# Editing a helical minibinder against a polyketide cyclase

The target is a polyketide cyclase from Actinomycetota, possibly one domain of a larger protein.

Target sequence: MARYSFVDEWLVPASPEAVYALLSRPVRYPEWWGDAFLRGEGDEGPAAPGKRARLLTRGLLPYRLRWELVCLEAAPPTRLVSGITGDFEGEGIWTIAEAPGGGTRAVLEWNVDVRKPLVRELTPLLRPLFAWNHGWAMRRGHERIVSLLETGAGRRSPLLPKLVEARAQAIPPVG

The site comprises the target's loop residues L60–Y63, P117 and L118, along with helical residues between V119 and E143. The binder has 65 residues, folded as two helices joined by a loop.

Starting binder: MSEADRYEYPRQVSRAVFIYLDEAEAAHPGDRSPEFLAAVAAEVRRRWPRTTAEFLREYRRRNGQ

The two are predicted to dock like this:
């Protein structure tokens, strides 16, 4: 059975707690990661085992994906493990830590099977397209989370303004 | 070249490839024989030979490979 495994690293000029707060609320991903996350419905608030988020997403490929994240493990602010079901099936693991030069290093391990007909069987031909699509979604998310937490220009979520305010106080621009 | 221009070309190829795959599945539901899979792969490469190659090169360049 073919399996796609991707690893992506985000460097974010904010605390691990601020990054974790955004990543642990997948229902709210459309508020800041809207290039790729079109809708989110499900359990509000920070991740906890058993909480679910049903997601409608897009990428560079010609279809929207309907899939669900189920929280399997949440260890704030360092770790999130989610089960993935729907058009992709597998798991996603965020590992979050202080970066050596300041700010936060967040690493995603994305390990999924492809469920779309013929796509799984044609993986050797299609892998560059799926890697390209995944990389685009991850690059957009990285740019958005950095822009949101660096500039203090929160989205219109009640949670995001509080996170931006906390970041500004916790990481002064001059050392 | 703008960010949108770089992505529109590969997106068009991707769209066409996945439309073809949907059509092939509909014409031959559940066929997973090695002969059929080889034929589908050959047809994708035949229809989009230059664009597929350019997409792979662009992806590798952007990811430092």
């Amino acid at each position: 059975m073919a399996r796609y495994s991707f690893v992506d690293e985000w460097l974010v000029p904010a605390s691990p707690e601020a990054v974790y707060a955004l990543l642990s609320r997948p229902v709210r991903y459309p508020e800041w990661w809207g290039d790729a996350f079109l809708r989110g419905e499900g359990d509000e608030g920070p991740a906890a085992p058993g909480k679910r988020a049903r997601l409608l997403t897009r990428g560079l490929l010609p279809y929207r994906l309907r899939w669900e994240l189920v929280c399997l493990e949440a260890a704030p602010p360092t770790r999130l493990v989610s089960g993935i079901t729907g058009d992709f099936e597998g798991e996603g693991i965020w590992t979050i830590a202080e970066a050596p030069g300041g700010g936060t290093r967040a690493v995603l391990e994305w390990n999924v099977d492809v469920r779309k007909p013929l796509v799984r069987e044609l993986t050797p031909l299609l892998r560059p397209l799926f890697a390209w699509n995944h990389g685009w979604a991850m690059r957009r998310g990285h740019e958005r989370i950095v822009s949101l937490l660096e500039t203090g220009a929160g989205r219109r979520s009640p949670l995001l303004p509080k996170l931006v305010e906390a970041r500004a106080q916790a990481i002064p621009p001059v050392g | 070249m703008s960010e949108a221009d770089r992505y529109e070309y590969p997106r068009q190829v991707s769209r066409a490839v996945f439309i073809y795959l949907d059509e092939a599945e509909a014409a031959h539901p559940g066929d997973r024989s090695p002969e059929f899979l080889a034929a589908v792969a050959a047809e994708v490469r035949r229809r989009w030979p230059r664009t597929t190659a350019e997409f792979l090169r662009e992806y590798r360049r952007r990811n430092g490979q």

Every structure and outcome here is a model's prediction, not an experimental measurement. Each step edits the baseline, the best binder so far, and only improvements carry forward.

## Step 1: L37→F

Binder L37, in helix 2, has no assignable partner because the starting design cannot be placed reliably on the target. Swapped into the baseline, phenylalanine impairs predicted binding. Placement stays uncertain, so contacts cannot explain why.

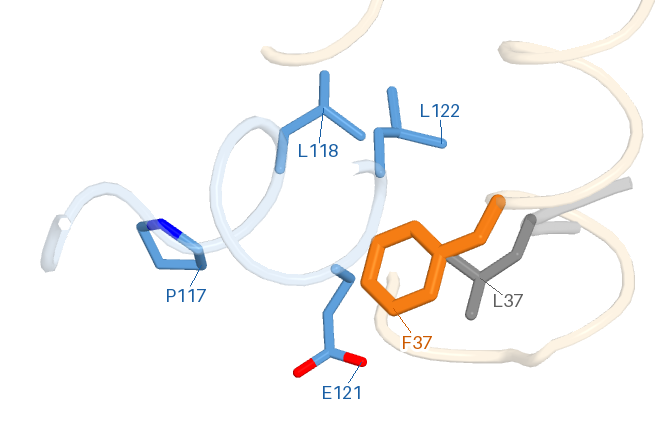
L37→F, with the old side chain gray, the new one orange, and target P117, L118, E121 and L122 blue. In every panel, a dashed line is a polar contact in that particular model; only those that persist from model to model count as bonds in the text.

## Step 2: R15→V

Binder R15, in helix 1, likewise has no known partner. The computed effect of valine is roughly neutral. It rests against target L61 and P62, but brings no clear advantage.

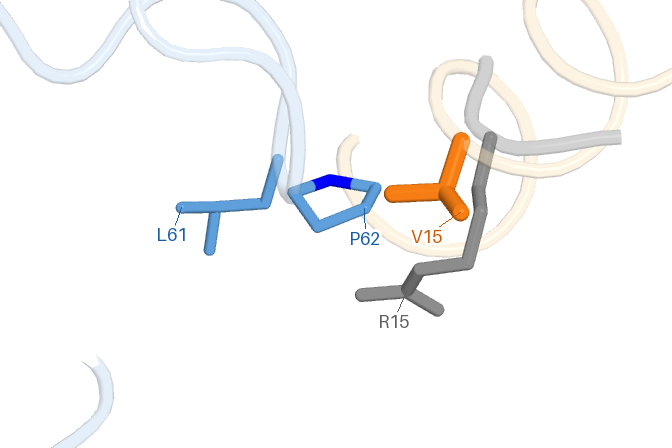
R15→V beside target L61 and P62.

## Step 3: S14→M + D31→R + Y59→R

These edits fall in helix 1, the loop and helix 2, respectively. The binding prediction is essentially no change, and the binder still has no dependable position.

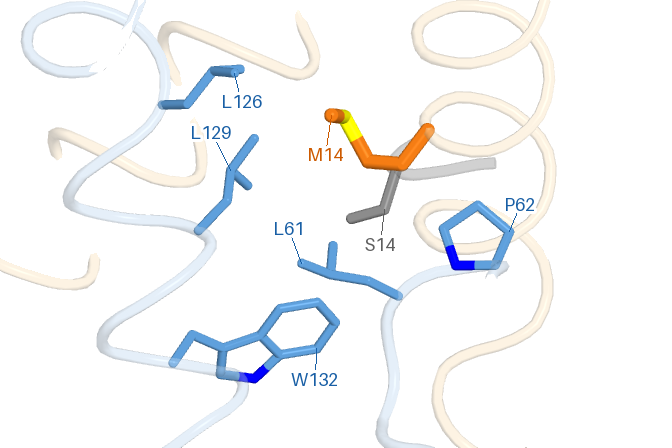
S14→M with target L61, P62, L126, L129 and W132.

## Step 4: F18→T

Given a small, polar threonine for this helix 1 ring, the binder is expected to bind about as before. Neither version docks convincingly, so the comparison says little about the ring's role.

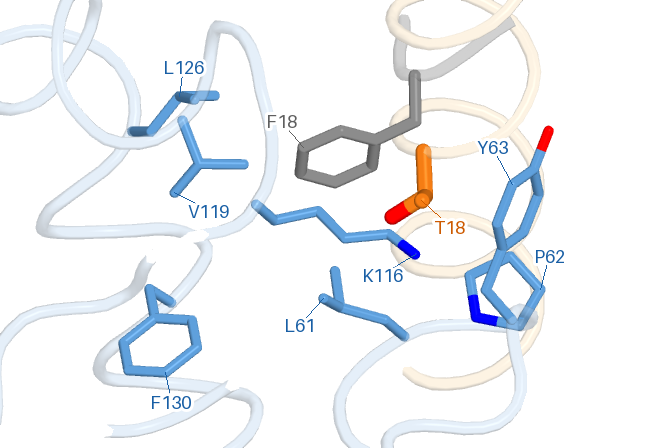
F18→T with target L61, P62, Y63, L126 and F130.

## Step 5: Y7→H + L21→K + F36→T

Two large side chains in helix 1 and one in helix 2 become more polar. Together the edits weaken modelled binding. Lost hydrophobic surface may be responsible, though there is no trustworthy complex to check.

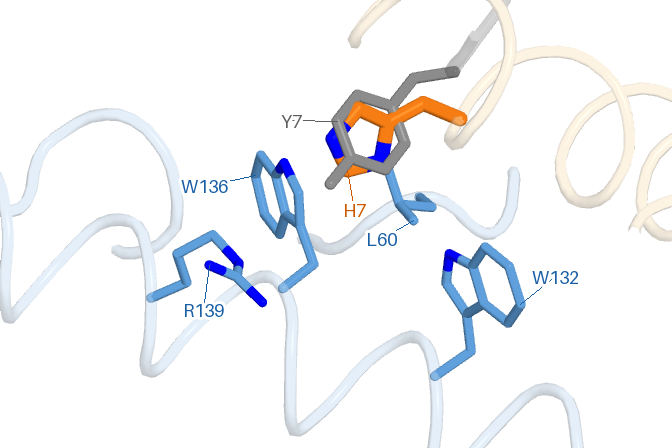
Y7→H with target L60, W132, W136 and R139.

## Step 6: R11→H

Histidine replaces a long, positive side chain in helix 1. The predicted effect is about neutral. Binder H11 meets target R58, G59 and W136 and makes a backbone hydrogen bond with target N133. Plausible contacts alone do not establish an improvement.

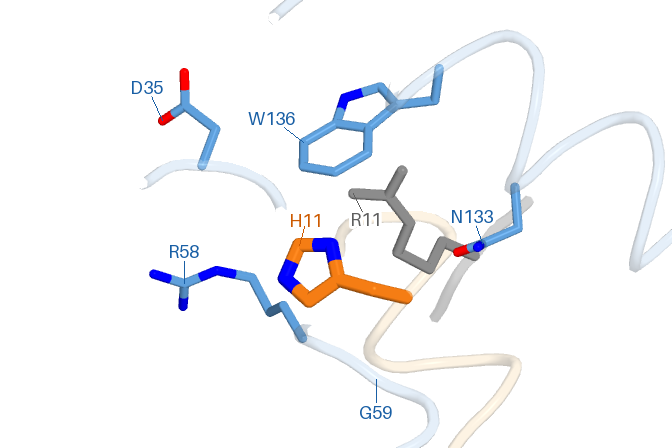
R11→H near target R58, G59, N133 and W136, with the old binder overlaid on the new pose.

## Step 7: R15→S + D22→V + E25→G

Three charged residues leave helix 1. The binding prediction is a loss. Glycine may loosen the helix, but the docking is too uncertain to support an explanation.

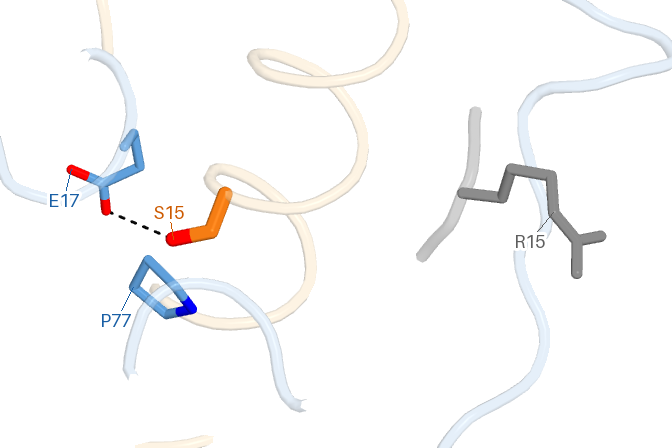
R15→S near target E17 and P77, with the old binder overlaid on the new pose.

## Step 8: P10→A

Binder P10 sits within helix 1 of the still unplaced starting design. Given alanine, the binder is predicted to bind far better, and this becomes the baseline.

Binder A10 lies against target W132 in a now well-defined complex. Proline lacks the backbone amide hydrogen that a helix uses for hydrogen bonding. Alanine probably lets helix 1 form regularly and present a continuous face to the target.

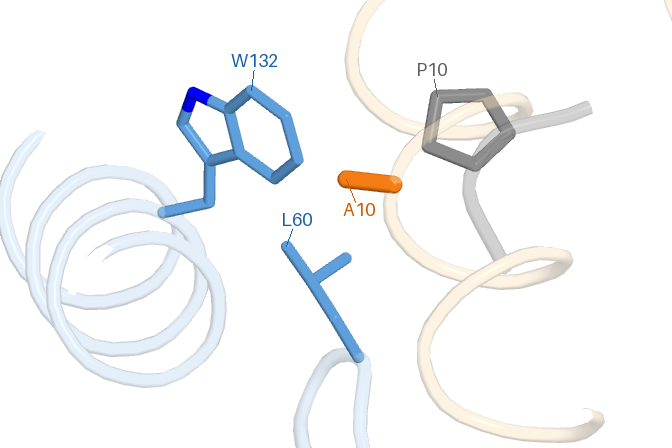
P10→A beside target L60 and W132.

## Step 9: Q12→R + I19→L + E25→N

In helix 1, binder Q12 and I19 have no lasting partners, while E25 touches target P117. Swapped in together, the edits sharply impair predicted binding.

Binder N25 also reaches target L118, and binder F55 gains target P128 and L129. However, binder Y7 moves from target W136 to W132, and binder E3 loses its salt bridge to target R139. This step alone cannot assign blame.

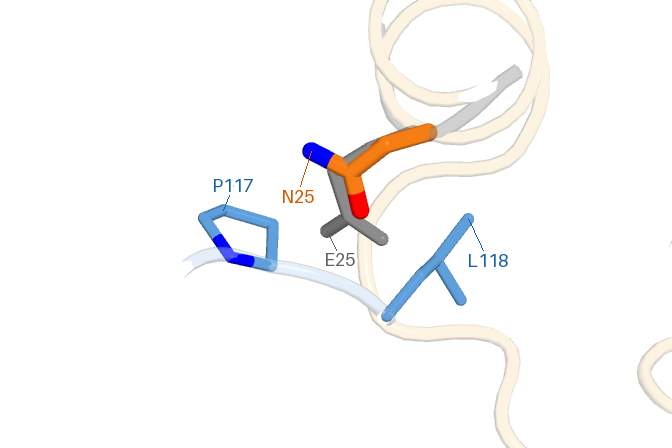
E25→N beside target P117 and L118.

## Step 10: Y7→R + F36→W + L37→N

Binder Y7 contacts target L60 and W136, while binder F36 and L37 meet target L118 and E121, respectively. The computed effect is strongly negative, and the binder no longer settles reliably. Disturbing both ends of the interface at once may be too much.

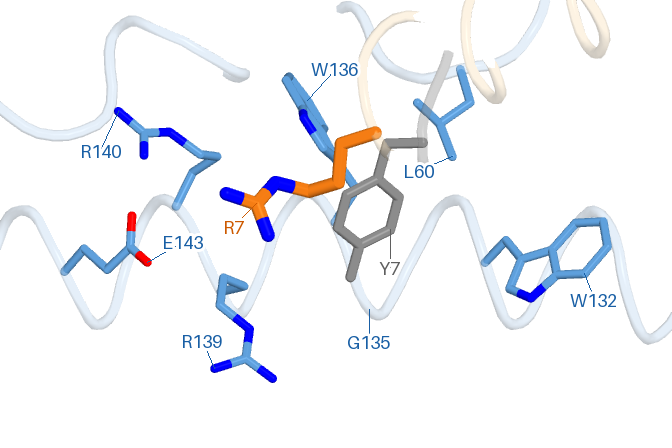
Y7→R, overlaid on the earlier design's pose, with target L60, W132, W136 and R139.

## Step 11: Q12→R

This isolates an edit from step 9, at a glutamine with no stable target contact. The binding prediction is a large loss.

Arginine finds no steady partner either. Although some contacts appear elsewhere, binder E3 loses its salt bridge to target R139, and binder Y9 leaves target W132. The effect seems indirect, perhaps through altered seating of helix 1.

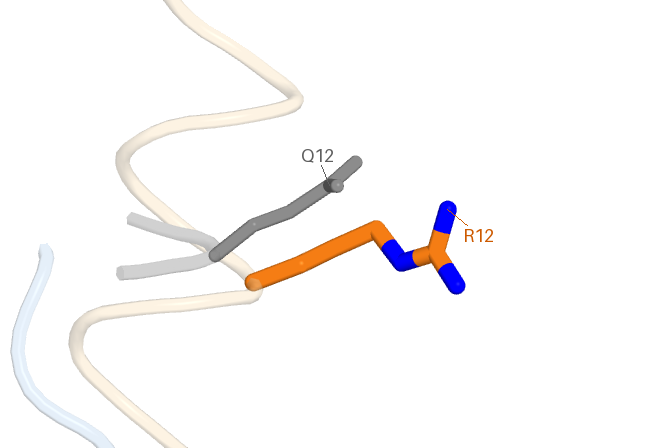
Q12→R, with no target residue near enough to draw.

## Step 12: Y7→P + W48→I + R60→A

Binder Y7 rests on target L60 and W136. In helix 2, binder W48 covers target P128, L129 and W132, while binder R60 has no regular partner. With these edits, the binder is expected to bind worse.

Proline only grazes target L60 and W132, neither helix 2 replacement holds a contact, and the salt bridge to target R139 disappears. Lost aromatic surface and a disturbed helix are both plausible causes.

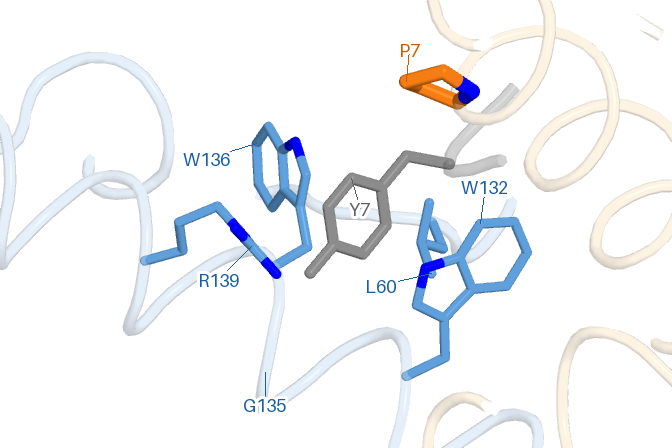
Y7→P with target L60, W132, W136 and R139.

## Step 13: V13→I + S14→V + F18→V

Along helix 1, binder V13 touches target L129, and binder S14 touches target L61. Binder F18 nestles among target L61, P62, Y63, L126, L129 and F130. The edits greatly weaken modelled binding.

The binder shifts, its I13 disengages, and its V18 keeps only target L61. Binder V14 reaches target L60, L129 and F130, apparently without compensating. An underfilled pocket is a likely contributor, though the edits are not separated.

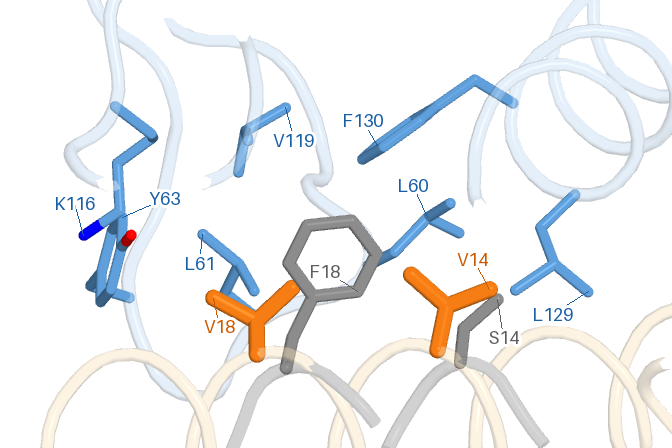
F18→V and S14→V with target L60, L61, Y63, L129 and F130.

## Step 14: E3→P + F18→Y + L37→R

Binder E3, early in helix 1, pairs with target R139. Binder F18 fills the hydrophobic pocket, and L37 lies against target E121. The predicted effect is strongly negative, leaving no reliable placement. Removing the acid, burying a hydroxyl or adding a charge to helix 2 could each contribute.

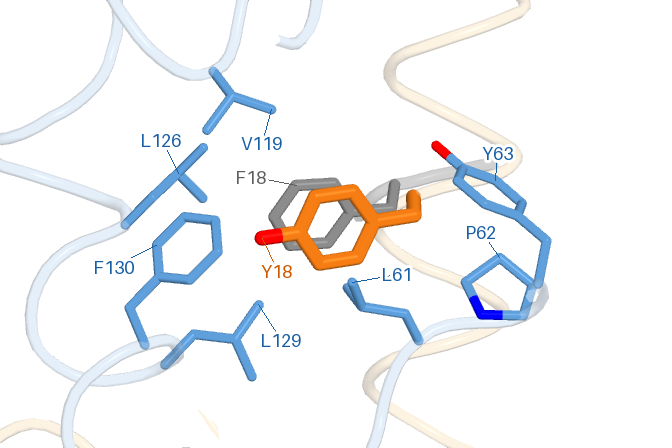
F18→Y with target L61, P62, Y63, L126, L129 and F130.

## Step 15: E25→N

Binder E25, which touches target P117, now changes alone. The binding prediction is a large loss.

Asparagine meets target P117 and L118, and other contacts form, but binder E3, Y7 and Y9 lose their packing against target R139, L60 and W132, respectively. The cost may lie at that distant end of helix 1, since local contacts do not explain it.

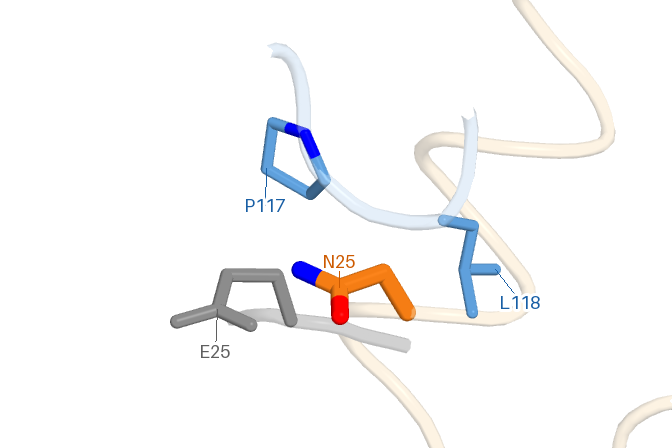
E25→N next to target P117 and L118.

## Step 16: R45→Y

Binder R45, in helix 2, leans on target L125. Given tyrosine, the binder is expected to bind far worse, and its placement becomes uncertain. Arginine's flexible hydrocarbon stem may fit against leucine where a rigid ring cannot, or its charge may support the binder's fold.

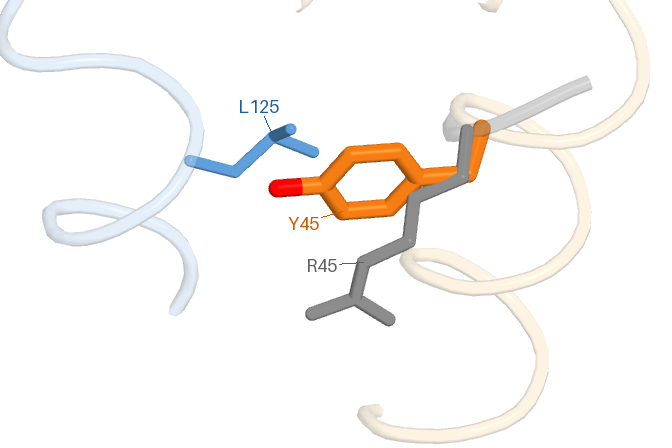
R45→Y beside target L125.

## Step 17: I19→L + E25→N + P49→A

Binder E25 touches target P117, while binder I19 and P49, the latter in helix 2, lack steady partners. Swapped in together, the edits boost predicted binding, and all three join the baseline.

Binder L19 now reaches target P62, binder N25 keeps target P117, and binder R11 no longer sits near the like charge of target R58. E25→N fares badly alone and with Q12→R + I19→L, so context matters. Removing the proline may regularize helix 2, but neither P49→A nor I19→L is tested alone.

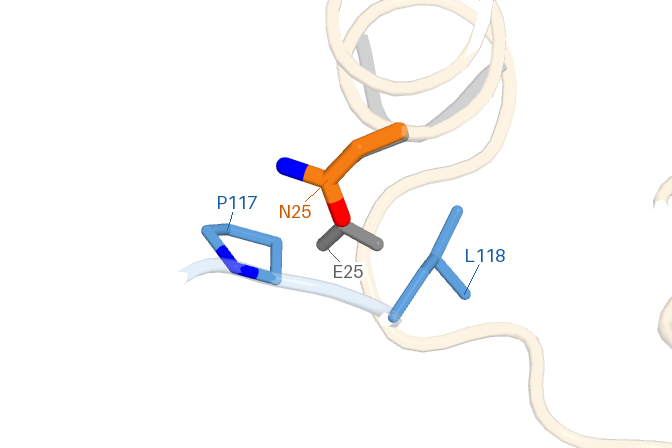
E25→N with target P117 and L118.

## Step 18: Y9→L + N25→E + W48→I

Binder Y9 touches target W132, binder N25 touches target P117, and binder W48 spans target P128, L129 and W132. The computed effect on binding is negative.

Glutamate keeps target P117, but neither aliphatic replacement holds a contact. Losing both rings around target W132 is a plausible cause, although the restored charge may also matter.

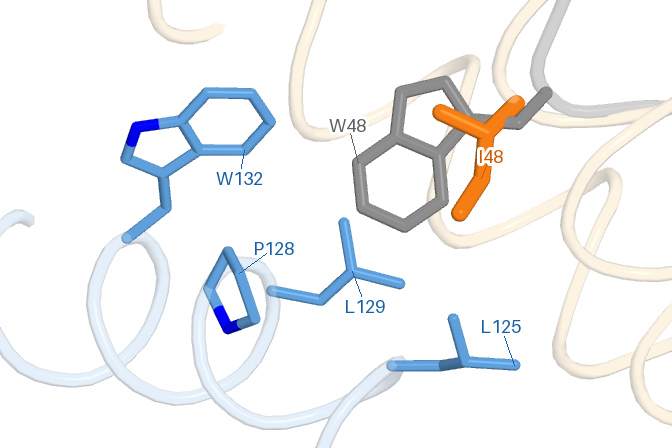
W48→I with target L125, P128, L129 and W132.

## The resulting design

The best design comes from step 17 and carries P10→A + I19→L + E25→N + P49→A. It is predicted to bind far better than the start, through a confidently modelled interface.

Final binder: MSEADRYEYARQVSRAVFLYLDEANAAHPGDRSPEFLAAVAAEVRRRWARTTAEFLREYRRRNGQ

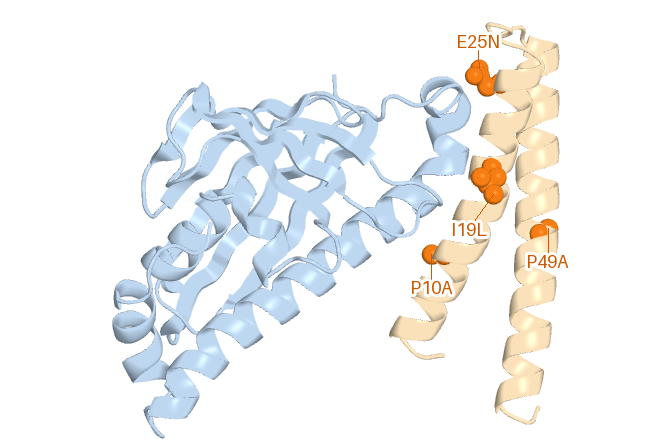
The whole final complex, with the target pale blue, the binder pale orange and side chains that differ from the start as orange spheres.

## What this target wants

The predictions favor two helices presenting a largely hydrophobic face. The clearest gain comes from alanine in place of proline at binder position 10, against target W132. Binder Y9 and W48 add rings around that tryptophan, and binder Y7 covers target L60, G135 and W136. Binder F18 fills the pocket between target L61–Y63 and L126, L129 and F130, flanked by the binder's smaller V13, S14 and V17. Keeping these aromatics looks favorable, though the evidence comes from combined edits.

Farther along, binder L21 and F36 offer nonpolar surface to target L118, and binder V44 and R45 meet target L125. Complementary charges mark the ends, pairing binder E3 with target R139 and binder R32 with target E121. Binder L19, N25 and A49 are favored as a set.

The predictions argue against proline within helix 1, tyrosine at binder position 45, E25→N on its own, and arginine at binder position 12, even though that position makes no steady contact with the target.